Client: The target is bacterial 2,4-dihydroxyhept-2-ene-1,7-dioic acid aldolase, possibly just one domain of it: MTETQTLRAVAHVPTAHASKYLQQLCKHFAHKIPATFDEAQGSLAFSLGDCRLTARGGTLELAVSSPDAAALAQLEDVVARHLVRFAFREELAIDWQAA

The starting binder is a nanobody: QVQLQESGGGLVQPGGSLRLSCAASGFILSNDMSYWVRQAPEKGLEWVSTIEEPPDITYYKDSVKGRFTVSRDNAKNTLYLQMNSLKPEDAAQYYCAAFVRKRRHGRQYRGQGTQVTVSS

Backbone model:
């Protein structure tokens, strides 16, 4: 077993609809990948890596991880693009930071 | 600075056609996802169509499939919405929008809109 370097990124997305978007994202992917979620937390197991979602106090936190930098960037993009599709009524800002 | 400027709206008869344009500046349109939304009186914003960065996968709201076509001219940095077989329910203020990414920072932007009116 090679030691896996897990690369991580987090985005804190300000929105009054954090729980709504969390559930929409998780419901969308639940038919395609392993997913668990409720109104406050979610977990999505992509082939690219993992995504955890937390809806808290007017913020949707998106935390992604992957052993590969290219896969991490792709996962950031997949999550952000789908969020934006559900959040078309807002002008969201999604800023990923290495964690 | 990012700007989106819609044009091409106007008055059209039912069954007519219009082509909306959205000129983008401050970013390269083909690097990002862009889309059209609309707002009719007494309604909220409604998604209409999306075009992704290459290979340019497109998506449409069911009620406009087969009548509307979204496209992008990369040389002009311009997004289009061709609207055919227009119906009174298509009358709305139409906005183009984009999710602009710079490295790991993404922002949604929306233009000021262009009005489409379908007269009986």
């Amino acid at each position: 077993m090679t030691e896996t370097q897990t690369l991580r990124a987090v985005a804190h997305v300000p929105t009054a609809h954090a729980s709504k978007y969390l559930q929409q994202l998780c419901k969308h992917f639940a038919h395609k990948i392993p997913a668990t979620f409720d109104e406050a937390q979610g977990s999505l197991a992509f082939s690219l890596g993992d995504c955890r979602l937390t809806a808290r106090g007017g913020t949707l936190e998106l935390a992604v991880s992957s052993p590969d930098a290219a896969a991490l960037a792709q996962l950031e993009d997949v999550v952000a693009r789908h969020l934006v599709r559900f959040a078309f009524r807002e002008e969201l800002a999604i800023d990923w930071q290495a964690a | 600075q990012v700007q989106l400027q819609e044009s091409g709206g106007g008055l059209v008869q039912p069954g007519g056609s219009l082509r909306l344009s959205c000129a983008a500046s401050g970013f390269i349109l083909s690097n990002d996802m862009s889309y059209w939304v609309r707002q009719a009186p007494e309604k909220g914003l409604e998604w209409v169509s999306t075009i992704e960065e290459p290979p340019d996968i497109t998506y449409y709201k069911d009620s406009v499939k087969g009548r509307f076509t979204v496209s992008r001219d990369n040389a002009k940095n311009t997004l289009y919405l061709q609207m055919n077989s227009l119906k009174p329910e298509d009358a709305a203020q139409y906005y183009c929008a984009a999710f602009v990414r710079k490295r790991r920072h993404g922002r949604q932007y929306r233009g000021q809109g262009t009005q489409v009116t379908v007269s009986s």

What is the site like?

Consultant: Target helices present acidic Glu76 and Asp77, nonpolar Ala80 and Val84, and basic Arg81 and Arg85. A loop carrying Phe88 leads into a strand from Leu92 to Asp95, followed by Trp96. Numbering is sequential along each chain, without an antibody scheme. All structures and outcomes here are computed, with no confirmation by experiment.

Client: What does p.Met33Leu do in the binder's CDR1?

Consultant: The starting design has no reliable placement on the target, so Met33's contacts are unknown. The change is predicted to be neutral and is not kept. Leu33 only grazes target Arg81 and Val84, perhaps too lightly to matter.

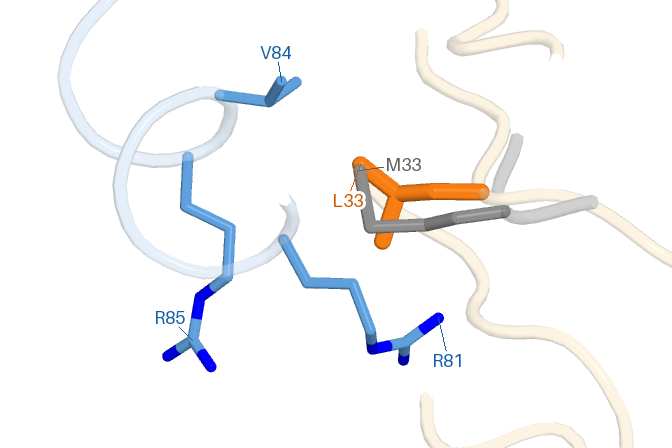
The change p.Met33Leu, with the old side chain gray, the new one orange, and target Arg81, Val84 and Arg85 blue. The close-ups each come from a single predicted structure, whose polar contacts are dashed; the text counts only contacts that most of the models share.

Client: And p.Arg104Phe, in CDR3?

Consultant: Arg104 likewise has no assignable partners. The variant ranks worse than the start. Its placement is also uncertain, so contacts cannot explain the result.

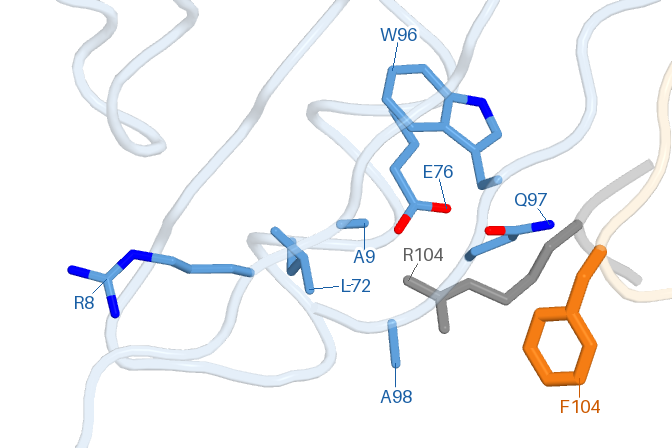
Binder p.Arg104Phe, with target residues including Leu72, Glu76 and Trp96.

Client: What about p.Phe99Tyr, in the same loop?

Consultant: Phe99's contacts are unknown too. Computed binding goes up, making this the running best. Tyr99 rests against target Ala80, Val84 and Ile94. The ring plausibly suits this nonpolar patch, though no contact explains the added hydroxyl's benefit.

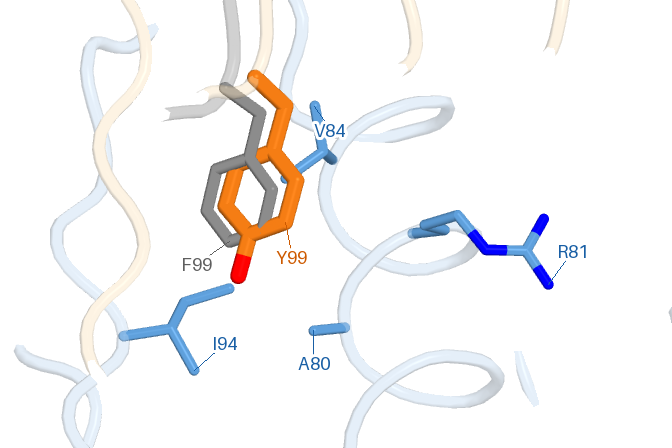
Binder p.Phe99Tyr, with target Ala80, Arg81, Val84 and Ile94.

Client: With Tyr99 in place, how does p.His105Asn fare?

Consultant: His105, in CDR3, lies against target Asp95 and hydrogen-bonds to it. The variant ranks far better and becomes the running best. Asn105 still touches Asp95 and hydrogen-bonds to the backbone of target Trp96. Elsewhere, binder Met33 meets Arg81 and binder Arg110 gains a backbone hydrogen bond to Glu91, while binder Arg104 and Gln108 lose bonds to the backbones of Trp96 and Glu90, respectively. The smaller amide may let CDR3 settle more favorably along the strand.

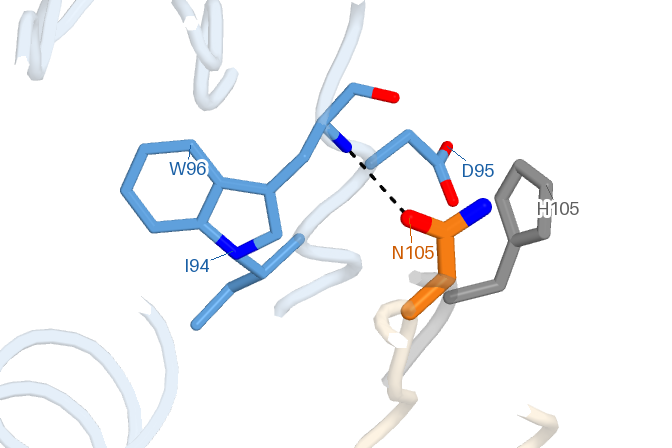
Binder p.His105Asn, with target Ile94, Asp95 and Trp96.

Client: What happens with p.Arg101Asn + p.Asn105Arg?

Consultant: In CDR3, Arg101 forms a salt bridge with target Asp77, while Asn105 meets Asp95 and Trp96. This variant ranks far worse and has no dependable placement. Losing the bridge or crowding the strand could be responsible, but the changes cannot be separated here.

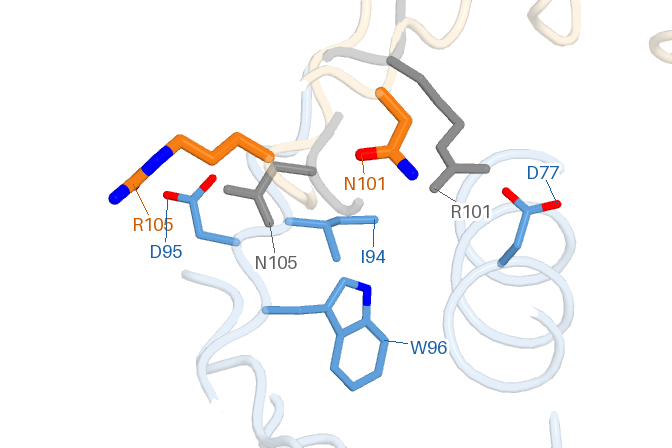
Binder p.Arg101Asn + p.Asn105Arg, with target Asp77, Ile94, Asp95 and Trp96.

Client: And p.Arg104Lys + p.Asn105Met?

Consultant: Arg104 makes a salt bridge with target Glu76, and Asn105 has those same contacts. Computed binding goes down sharply, and the binder's position becomes uncertain. Lysine keeps the charge with different geometry, while methionine lacks the hydrogen-bonding amide. Either could matter.

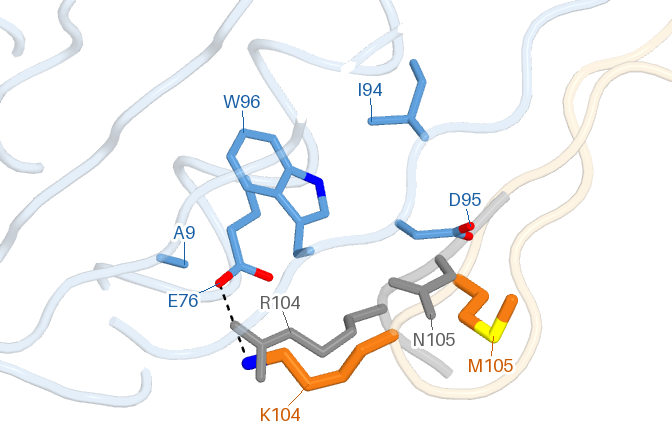
Binder p.Arg104Lys + p.Asn105Met, with target residues including Glu76, Asp95 and Trp96.

Client: What does p.Arg104His do alone?

Consultant: It replaces the same partner of Glu76, and the modelled interaction gets much weaker. His104 touches target Ala73 and Glu76 without a salt bridge, and binder Arg110 loses its bond to Glu91. A shorter, mostly uncharged side chain probably serves this acidic spot poorly.

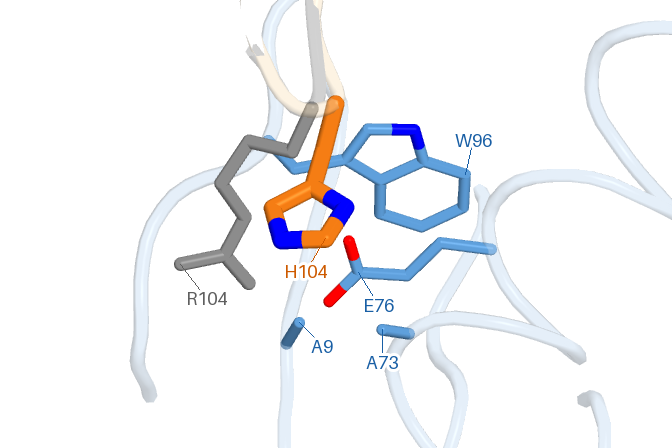
Binder p.Arg104His, with target Ala9, Ala73, Glu76 and Trp96.

Client: How about p.Glu53Pro + p.Gln108Thr?

Consultant: Glu53, in CDR2, forms a salt bridge with target Arg81. Gln108, in CDR3, touches target Val84, Glu91 and Leu92, hydrogen-bonds to the backbones of Val84, Ala87 and Leu92, and pairs its own backbone with Leu92. The variant ranks better, so both changes join the running best.

Pro53 has no stable target contact, while Thr108 keeps the Val84 packing and Leu92 bonds. Arg81 trades its salt bridge with binder Glu52 for one with binder Asp32. Tyr99 gains Arg81 and leaves Ile94, and Asn105 loses its Trp96 bond. Threonine favors extended backbones and may suit the strand pairing, but neither change can be credited alone.

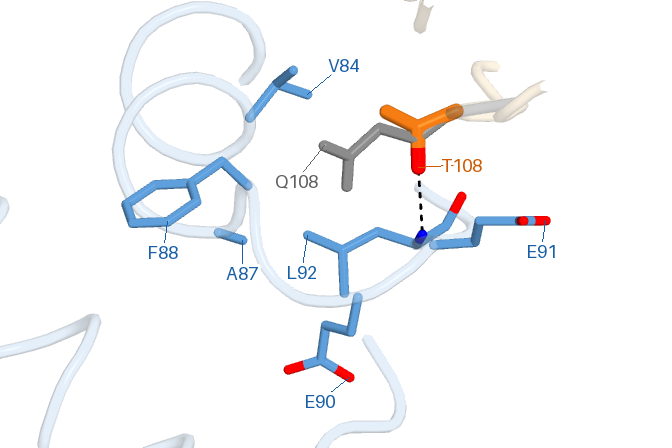
Binder p.Gln108Thr, with target residues including Val84, Ala87, Glu91 and Leu92.

Client: What comes of p.Asn31Asp in CDR1?

Consultant: Asn31 makes no lasting contact with the target. The variant ranks about the same and is not kept. Asp31 makes none either, so its charge is probably too remote to matter.

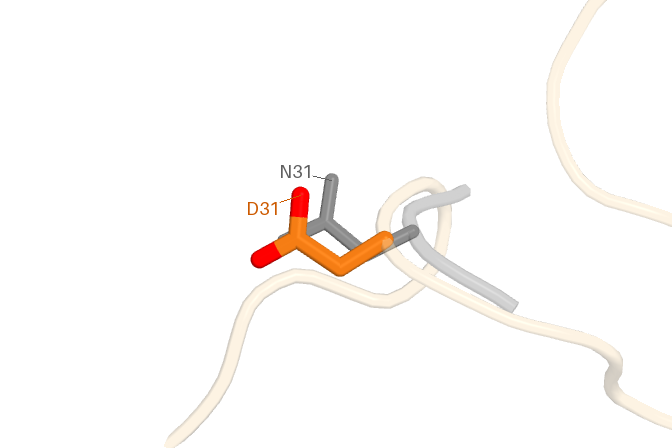
Binder p.Asn31Asp, with no target residue near enough to draw.

Client: And next door, p.Asp32Arg?

Consultant: Asp32 lies against target Arg81 in a salt bridge. The change is predicted to be deleterious. Arg32 finds no steady partner, although binder Glu52 now bridges to Arg81 and Arg85, and Pro53 touches Arg81. Reversing the charge beside a basic patch likely costs more than those contacts return.

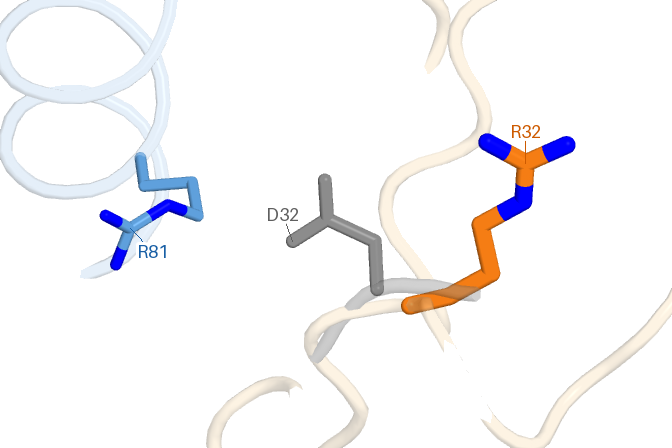
Binder p.Asp32Arg, with target Arg81.

Client: How does p.Arg104His fare on this running best?

Consultant: Here Arg104 bridges to Glu76, leans on target Trp96 and pairs with its backbone. The variant ranks far worse. His104 keeps the Trp96 contacts but offers Glu76 only a hydrogen bond, again suggesting that the charge pair matters. Target Arg81 also switches from Asp32 to Glu52, and Tyr99 regains Ile94.

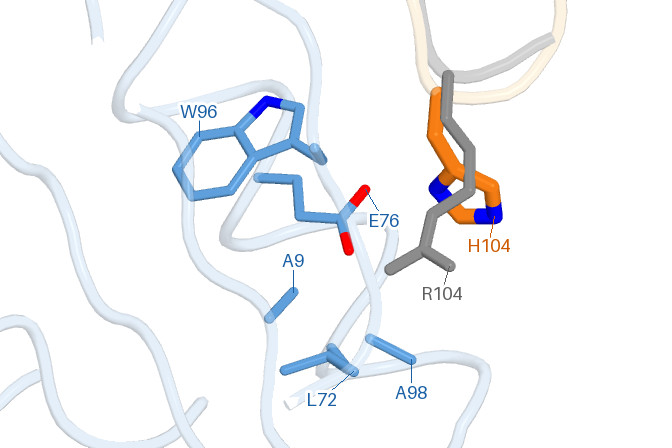
Binder p.Arg104His, with target residues including Leu72, Glu76 and Trp96.

Client: What about p.Tyr99Ser?

Consultant: Tyr99 covers target Ala80, Arg81 and Val84. Computed binding goes down steeply. Ser99 merely brushes Val84, and binder Asp32 loses Arg81. Serine is probably too small to fill the ring's place against the helix.

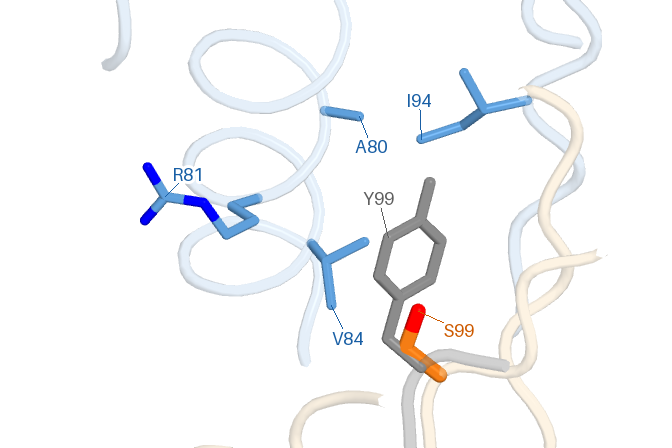
Binder p.Tyr99Ser, with target Ala80, Arg81, Val84 and Ile94.

Client: And p.Arg101Ser?

Consultant: Arg101 bridges to target Asp77 but sits near the like charge of Arg81. The modelled interaction gets much weaker. Ser101 has no consistent contact, Asp32 loses Arg81, and binder Tyr35 leaves target Phe88, though Tyr99 regains Ile94. The Asp77 bridge apparently outweighs any repulsion.

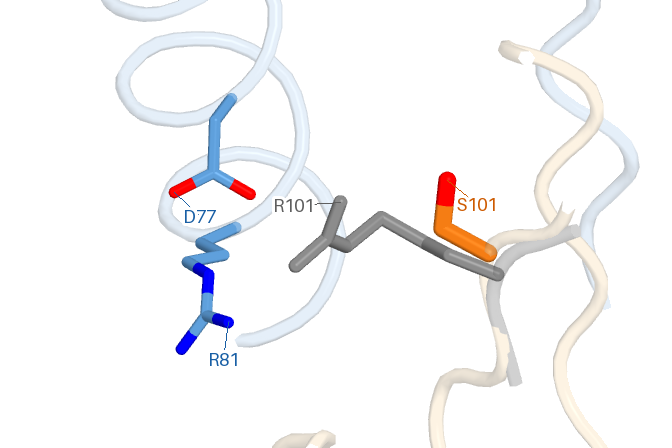
Binder p.Arg101Ser, with target Asp77 and Arg81.

Client: What if histidine returns, with p.Asn105His?

Consultant: Asn105 now only rests against target Asp95. The reversal is predicted to be neutral, and asparagine stays. His105 touches and hydrogen-bonds to Asp95, while Tyr99 loses Arg81. Asparagine's earlier advantage may depend on its surroundings, since its Trp96 bond is already absent from this running best.

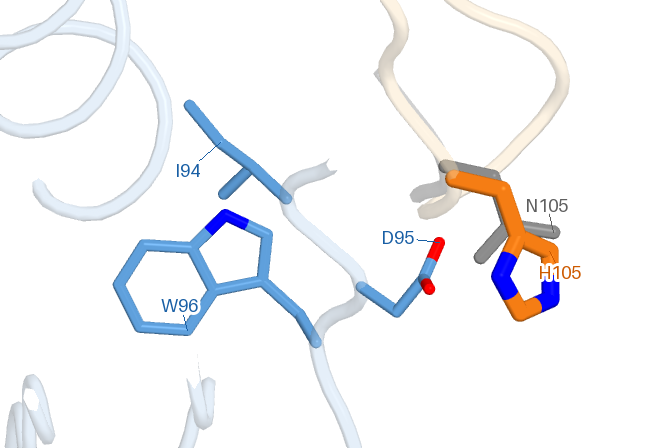
Binder p.Asn105His, with target Ile94, Asp95 and Trp96.

Client: How does p.Met33Leu + p.Arg101Lys compare?

Consultant: Met33 contacts target Val84 and Arg85, and Arg101 pairs with Asp77. Computed binding is about level, so neither change is kept. Leu33 sits against Arg81 and Val84, Lys101 preserves the salt bridge, and Tyr99 loses Arg81. Both replacements seem to conserve the useful chemistry.

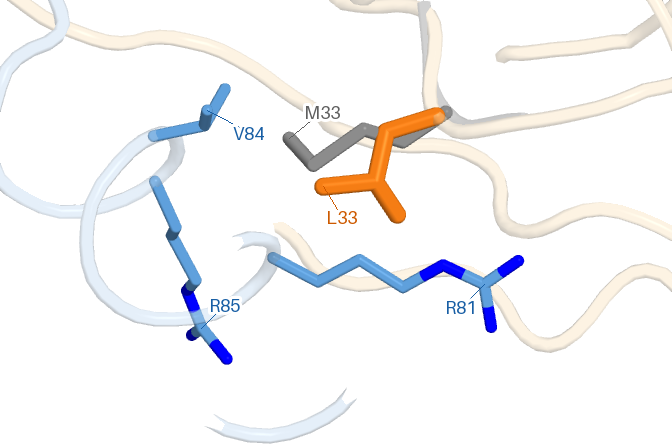
Binder p.Met33Leu, with target Arg81, Val84 and Arg85.

Client: What about p.Tyr99Ala + p.Tyr109Arg?

Consultant: Tyr99 lies on the helix at Ala80, Arg81 and Val84, whereas CDR3's Tyr109 just skims target Glu91. The variant ranks far worse, with no reliable placement. Losing the ring at 99 would fit the serine result, but Arg109 may contribute.

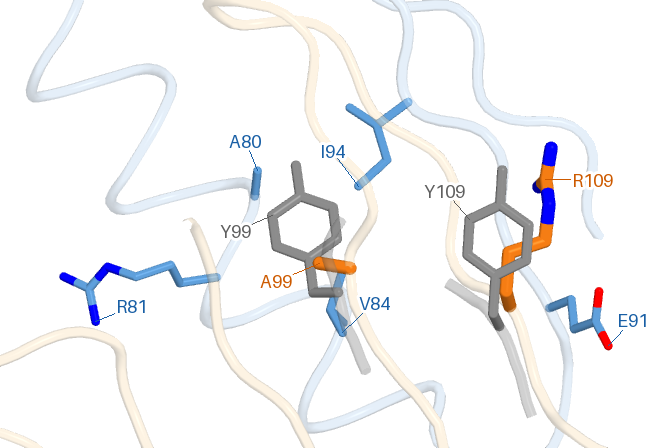
Binder p.Tyr99Ala + p.Tyr109Arg, with target residues including Ala80, Val84 and Glu91.

Client: And p.Leu29Val, in CDR1?

Consultant: Leu29 has no persistent target contact. The modelled interaction gets weaker. Val29 has none either, but Asp32 loses Arg81 while Tyr99 regains Ile94. Direct contacts offer no explanation, though leucine may help shape the loop carrying Asp32.

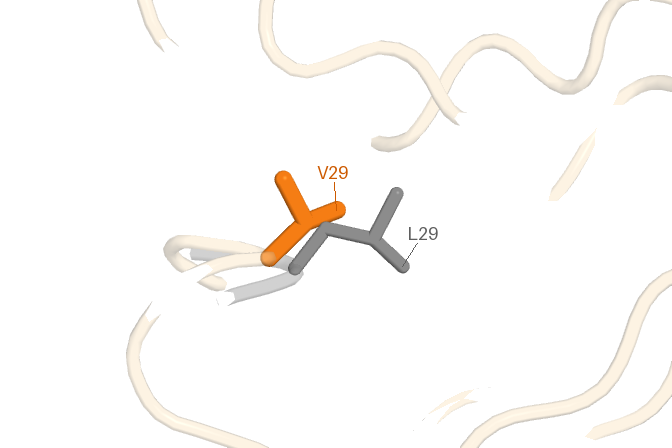
Binder p.Leu29Val, with no target residue close enough to show.

Client: What does p.Arg104Tyr do?

Consultant: Arg104 engages target Glu76 and Trp96. The change is predicted to be strongly deleterious. Tyr104 retains the Trp96 contacts but loses Glu76, and Arg81 again swaps Asp32 for Glu52. An uncharged ring apparently cannot replace the salt bridge.

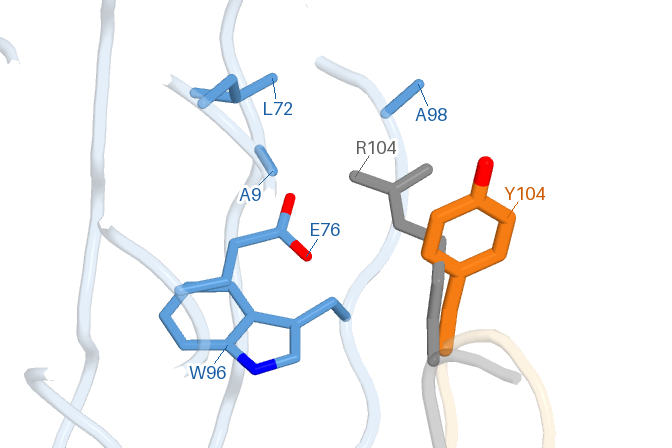
Binder p.Arg104Tyr, with target residues including Leu72, Glu76 and Trp96.

Client: Which design is best overall?

Consultant: The one carrying p.Glu53Pro + p.Phe99Tyr + p.His105Asn + p.Gln108Thr ranks far better than the start and has a confidently predicted interface: QVQLQESGGGLVQPGGSLRLSCAASGFILSNDMSYWVRQAPEKGLEWVSTIEPPPDITYYKDSVKGRFTVSRDNAKNTLYLQMNSLKPEDAAQYYCAAYVRKRRNGRTYRGQGTQVTVSS

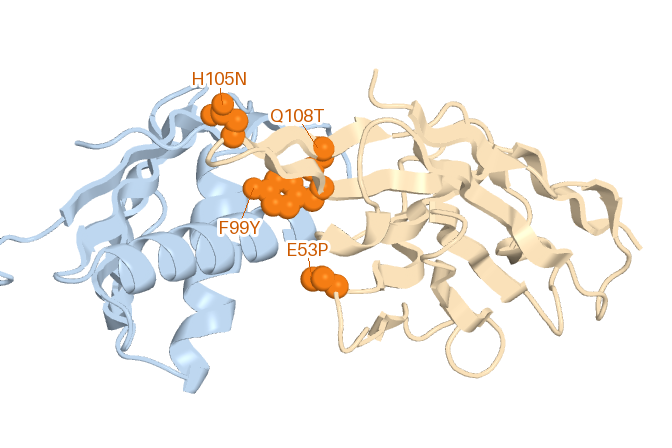
The whole complex, with the target pale blue, the binder pale orange, and side chains that differ from the start as orange spheres.

Client: So what does this target want from a binder?

Consultant: The predictions favor matching the charges along the target's helical face: arginine at binder position 104 for Glu76, arginine or apparently lysine at 101 for Asp77, and aspartate at 32 for Arg81. They favor tyrosine at 99 over Ala80 and Val84, with nonpolar methionine or leucine at 33 nearby.

Along the target strand, binder Arg104, Gly106 and Thr108 pair their backbones with Trp96, Ile94 and Leu92, and binder Arg107 bridges to Asp95. Position 105 takes asparagine, or histidine once Pro53 and Thr108 are present. Binder Tyr35 and framework Val37 and Trp47 surround target Phe88, and framework Leu45 meets target Arg89, although no variant tests those positions.

The predictions argue against rings at 104, small side chains at 99, losing the positive charge at 101, reversing the charge at 32, and shortening Leu29, even though it has no steady contact with the target.